The target was the THUMP domain of a probable tRNA sulfurtransferase from Lactobacillus delbrueckii subsp. bulgaricus.

Target sequence: EPVNDRLKVVFGIQTYSPVIKTEKSLEAIEKTALELMQATYKAGMTFKVNTRRSDHKFIYDTNQLNQMVADYLYNHMEGLQAEMKHPDMVLLLEIRQDGAYISNQL

Starting antibody Fv, numbered sequentially along each chain: VH: QVQLVQSGAEVKKPGASVKVSCKASGYNVTRYNIHWVRQAPGQGLEWMGYIHPGDGVTKYAQNFQDRVTMTRDTSISTAYMELSRLRSDDTAVYYCARQDILGGGSRTMSYWGQGTTVTVSS VL: DIVMSQSPSSLSASVGDRVTITCKSSQSLSNSGNLNKALAWYQQKPGKSPKLLIYWASNRASGVPDRFSGSGSGTDFTLTISSLQPEDFATYYCQQILSSRTFGQGTKLEIK

All structures and binding outcomes here were predicted by computer, not measured.

## Candidate 1: heavy-chain 107

Heavy-chain Arg107, which grazed target Tyr74 and the Met77–Leu80 loop, was mutated to Asp. Computationally, this candidate bound comparably to the starting design, which remained the template for further mutation. Asp107 only brushed target Tyr74 and Gly79, suggesting that neither charged side chain engaged this site well.

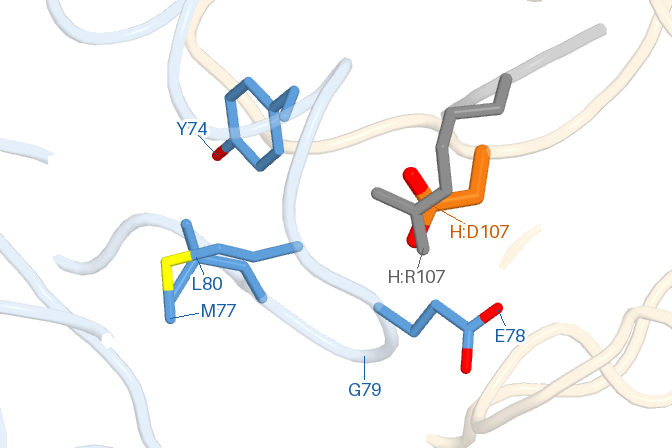
Heavy-chain Arg107 to Asp beside target Tyr74 and Met77–Leu80, with the old side chain gray, the new one orange and target residues blue. In every panel, a dashed line is a polar contact in that particular model; some don't hold up in repeat predictions, and the text doesn't count them.

## Candidate 2: heavy-chain 52 and 99, light-chain 31

Heavy-chain His52 to Val and Gln99 to Gly accompanied light-chain Asn31 to Ala. The histidine had rested against target Tyr72, Asn75 and His76, the glutamine had hydrogen-bonded to target Asn75, and the asparagine had touched target Gly44. The mutations sharply reduced predicted binding. No reliable complex emerged, perhaps because the smaller side chains left the target helix poorly supported.

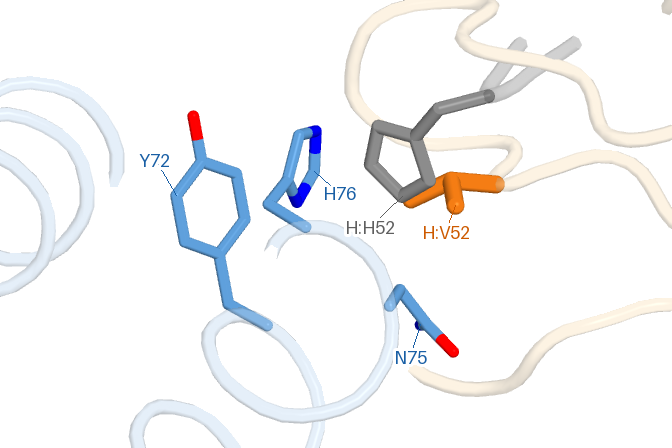
Heavy-chain His52 to Val beside target Tyr72, Asn75 and His76.

## Candidate 3: heavy-chain 31, 104 and 105

The heavy-chain mutations were Arg31 to Ser, Gly104 to Asn and Gly105 to Tyr. Arg31 had formed a salt bridge with target Glu30 and hydrogen bonds with the target's Met68 backbone and Asn75, while both glycines had skimmed target Tyr74. This candidate underperformed the template in modelled binding. Its placement was uncertain, and either the missing salt bridge or reduced loop flexibility could have been responsible.

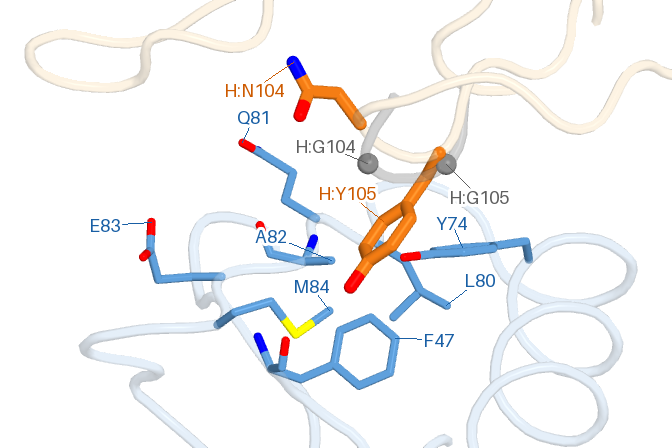
Heavy-chain Gly104 to Asn and Gly105 to Tyr, overlaid on the template's pose near target Tyr74 and Leu80–Met84.

## Candidate 4: heavy-chain 31 and 55, light-chain 99

Heavy-chain Arg31 to Met and Asp55 to Met joined light-chain Ser99 to Asn. On the target, the arginine had paired with Glu30, the aspartate had hydrogen-bonded to Tyr72 and His76, and the serine had touched Glu78. Computed binding compared very unfavorably with the template's. No dependable pose was found, plausibly because methionine could not reproduce those polar interactions.

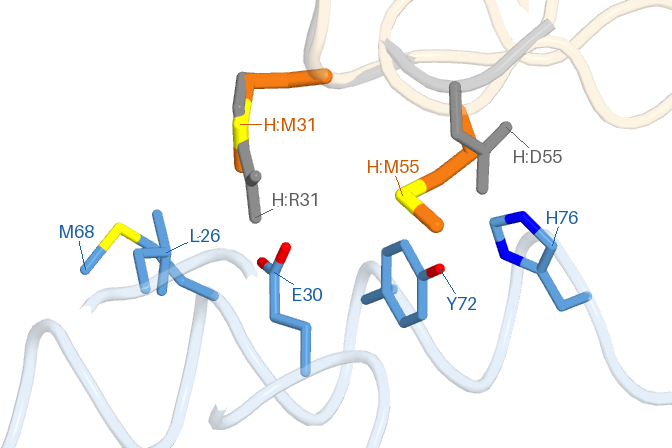
Heavy-chain Arg31 to Met and Asp55 to Met, overlaid on the template's pose near target Glu30, Met68, Tyr72 and His76.

## Candidate 5: heavy-chain 107 and 109

Heavy-chain Arg107 to Gln was paired with Met109 to Leu. The arginine had only skirted target Tyr74 and Met77–Leu80, and the methionine had made no lasting contact. The pair boosted predicted binding, and this candidate became the template.

Gln107 lay against target Tyr74 and hydrogen-bonded to the backbone of Tyr74, Met77 and Gly79, while light-chain Asn36 gained a hold on target Gln81. A neutral amide both donates and accepts hydrogen bonds, which probably suited this exposed backbone better than arginine or aspartate had. Heavy-chain Leu109 stayed off the target, although an indirect contribution could not be excluded.

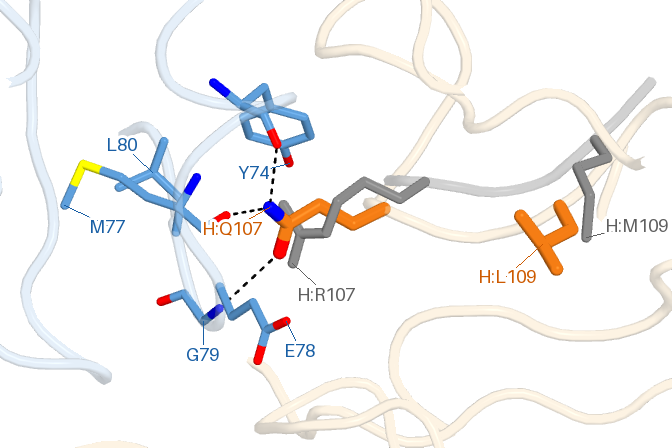
Heavy-chain Arg107 to Gln and Met109 to Leu, with target Tyr74 and Met77–Leu80.

## Candidate 6: heavy-chain 52

Heavy-chain His52, which in this template rested on target Asn75 and His76, was mutated to Tyr. The candidate outperformed the template in predicted binding and replaced it. Tyr52 kept both contacts and also reached target Tyr72, so the larger ring probably covered the helix more fully.

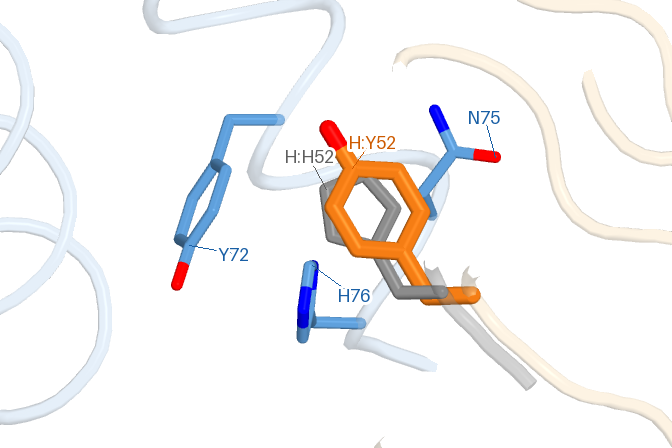
Heavy-chain His52 to Tyr beside target Tyr72, Asn75 and His76.

## Candidate 7: heavy-chain 31 and 52, light-chain 36

Heavy-chain Arg31 to Phe and Tyr52 to Trp came with light-chain Asn36 to Pro. The old residues had engaged, respectively, target Glu30, the helix around Tyr72, and Gly44 and Gln81. Computationally, this candidate bound far less favorably than the template and could not be placed with confidence. Phenylalanine lacked the charge, tryptophan may have crowded the helix, and proline may have disrupted a backbone hydrogen bond to target Gln81.

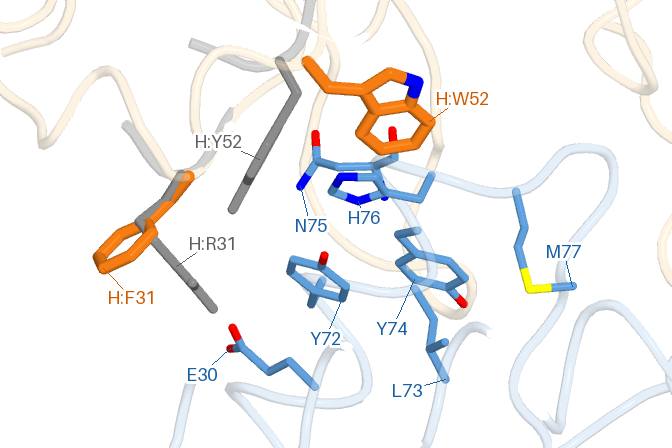
Heavy-chain Arg31 to Phe and Tyr52 to Trp, overlaid on the template's pose near target Glu30 and Tyr72–Met77.

## Candidate 8: heavy-chain 31, 52 and 55

Heavy-chain Arg31 to Met, Tyr52 to Gln and Asp55 to Leu changed the partners of target Glu30, Tyr72 and His76, respectively. Together they greatly reduced predicted binding. The geometry was unresolved, but losing a salt bridge, an aromatic surface and a hydrogen bond at once was a likely cause.

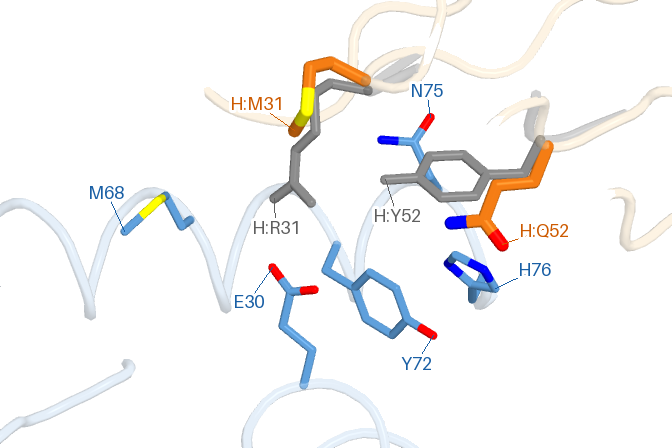
Heavy-chain Arg31 to Met and Tyr52 to Gln, overlaid on the template's pose near target Glu30, Met68, Tyr72, Asn75 and His76.

## Candidate 9: light-chain 99

Light-chain Ser99, now in only glancing contact with target Glu78, was mutated to Thr. The candidate roughly matched the template in modelled binding and was not retained. Thr99 hydrogen-bonded to target Glu78, but that bond may have done little more than replace one with water.

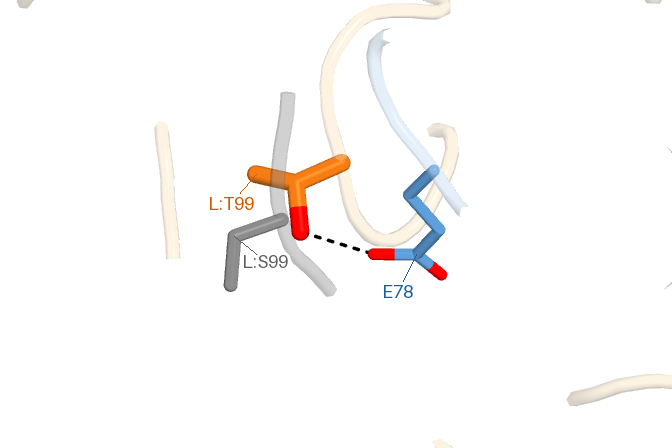
Light-chain Ser99 to Thr beside target Glu78.

## Candidate 10: light-chain 35

Light-chain Leu35, which brushed target Thr46, Gln81 and Glu83, was mutated to Asn. Computed binding was comparable to that of the template, which was kept. Asn35 made no persistent contact, while light-chain Trp56 met target Gln81 and light-chain Ile97 formed a backbone hydrogen bond with target Gly79. These added contacts did not explain the unchanged outcome.

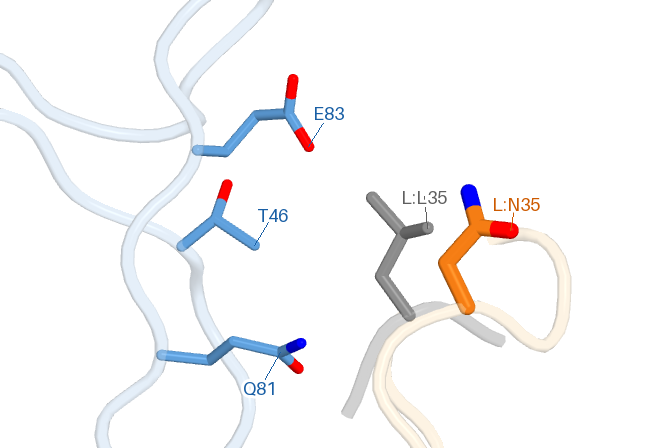
Light-chain Leu35 to Asn near target Thr46, Gln81 and Glu83.

## Candidate 11: heavy-chain 33, light-chain 31 and 101

Heavy-chain Asn33 to Thr was combined with light-chain Asn31 to Trp and Arg101 to His. Asn33 had hydrogen-bonded to target Asn75, Asn31 had touched target Gly44, and Arg101 had grazed target Met77 and Glu78. The combination steeply lowered predicted binding. No trustworthy pose remained, possibly because the hold on target Asn75 loosened or the tryptophan found too little room.

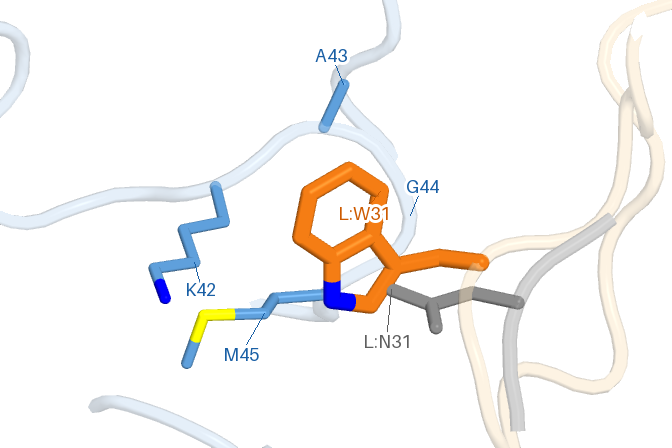
Light-chain Asn31 to Trp, overlaid on the template's pose near target Lys42–Met45.

## Candidate 12: heavy-chain 52 and 107

The heavy-chain mutations were Tyr52 to His and Gln107 to Asp. The tyrosine had covered target Tyr72, Asn75 and His76, and the glutamine had bonded to the target backbone at Tyr74, Met77, Gly79 and Leu80. This candidate fell far short of the template in predicted binding.

His52 no longer reached target Tyr72, and Asp107 made only fleeting contacts, losses that gains elsewhere apparently did not offset. Aspartate, shorter and unable to donate hydrogen bonds, was probably a poor partner for backbone carbonyls.

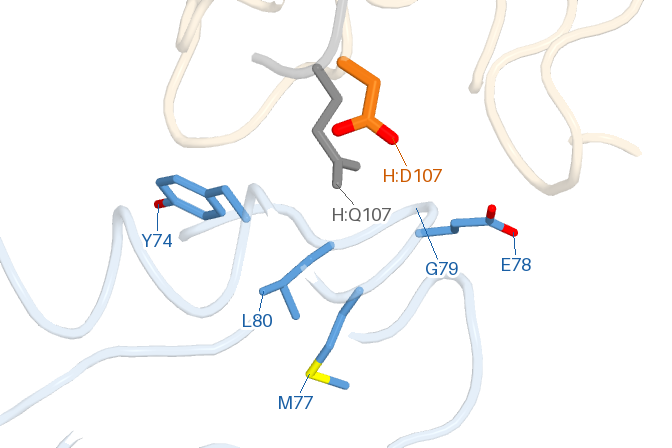
Heavy-chain Gln107 to Asp beside target Tyr74 and Met77–Leu80.

## Candidate 13: heavy-chain 33 and 102

Heavy-chain Asn33 to His and Leu102 to Ser altered a hydrogen-bonding partner of target Asn75 and a nonpolar neighbor of target Tyr74. Computationally, the candidate bound much less favorably than the template. Its orientation was uncertain, but the ring may have fitted poorly where the amide had sat, and serine offered little surface for packing.

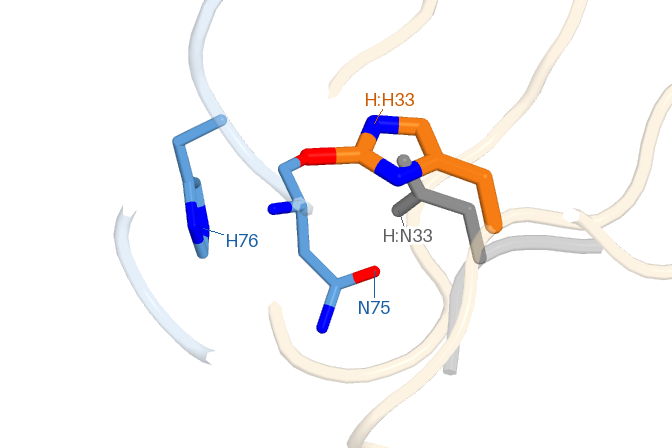
Heavy-chain Asn33 to His beside target Asn75 and His76.

## Candidate 14: heavy-chain 103 and 106, light-chain 101

Heavy-chain Gly103 to Phe and Ser106 to Ala accompanied light-chain Arg101 to Tyr. The first two had lacked stable contacts, and the arginine had lightly touched target Met77 and Glu78. The mutations improved predicted binding and were carried forward.

Light-chain Tyr101 and heavy-chain Tyr50 both settled against target Glu78, and light-chain Trp56 met target Gln81, though some heavy-chain packing on the helix was lost. The tyrosine may have seated the target loop better. Neither new heavy-chain residue contacted the target steadily, but either could have helped by shaping its own loop.

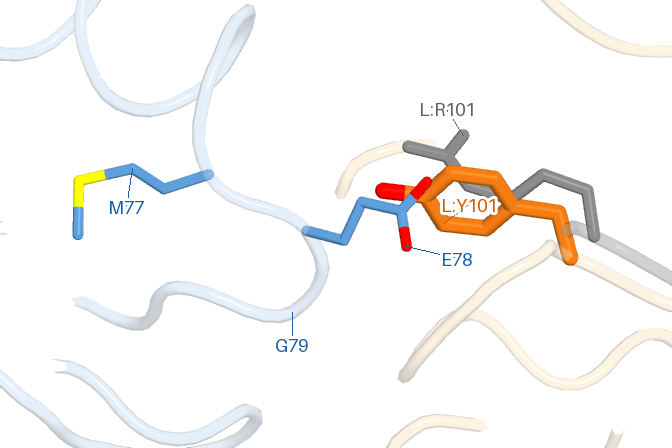
Light-chain Arg101 to Tyr beside target Met77, Glu78 and Gly79.

## Candidate 15: heavy-chain 31 and 33

Heavy-chain Arg31 to His was paired with Asn33 to His. Both old residues had hydrogen-bonded to target Asn75, and the arginine had also held target Glu30 and Met68. The candidate greatly underperformed the template in modelled binding. No convincing complex formed, presumably because histidine reproduced neither arginine's reach and charge nor asparagine's bonding geometry.

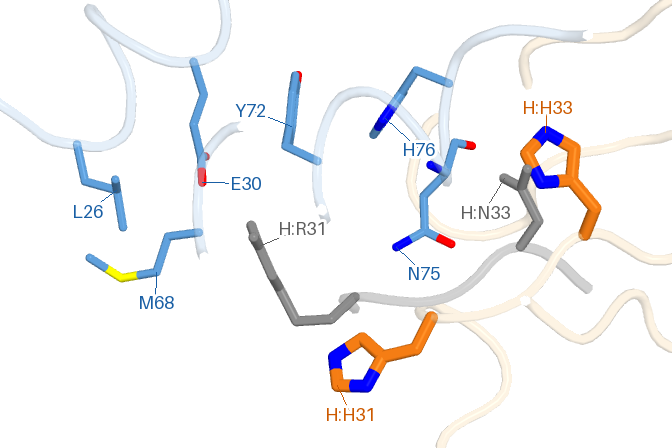
Heavy-chain Arg31 to His and Asn33 to His near target Glu30, Met68, Tyr72, Asn75 and His76.

## What the predictions favored

Candidate 14 was the best design, with predicted binding far above that of the start. It carried heavy-chain His52 to Tyr, Gly103 to Phe, Ser106 to Ala, Arg107 to Gln and Met109 to Leu, plus light-chain Arg101 to Tyr.

Final sequence: VH: QVQLVQSGAEVKKPGASVKVSCKASGYNVTRYNIHWVRQAPGQGLEWMGYIYPGDGVTKYAQNFQDRVTMTRDTSISTAYMELSRLRSDDTAVYYCARQDILFGGAQTLSYWGQGTTVTVSS VL: DIVMSQSPSSLSASVGDRVTITCKSSQSLSNSGNLNKALAWYQQKPGKSPKLLIYWASNRASGVPDRFSGSGSGTDFTLTISSLQPEDFATYYCQQILSSYTFGQGTKLEIK

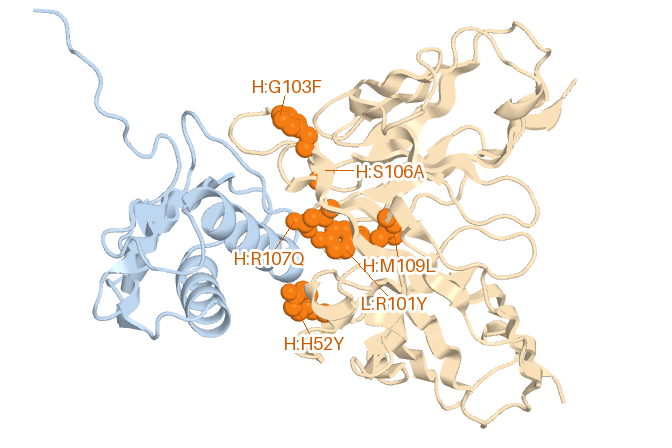
The final complex, with the target pale blue, the binder pale orange and side chains that differ from the start as orange spheres.

Against the target's helices, the predictions favored a long cation at heavy-chain 31 for Glu30, a small amide at heavy-chain 33 for Asn75, and tyrosine at heavy-chain 52 across Tyr72, Asn75 and His76. Heavy-chain Asp55 and Gln99 supplied supporting hydrogen bonds. Against the following target loop, they favored glutamine at heavy-chain 107 to bond with the backbone and tyrosine at light-chain 101 beside target Glu78, which in the final complex also paired with heavy-chain Lys59. Of these preferences, only the tyrosine at heavy-chain 52 was established by a single mutation.

Mutations at light-chain 35 and 99 made little predicted difference. The changes to avoid were trading the heavy-chain 107 amide for a charge, giving up the tyrosine at heavy-chain 52, and replacing heavy-chain Arg31 or Asn33. Those last two were never mutated alone, but every candidate lacking either was predicted to bind worse.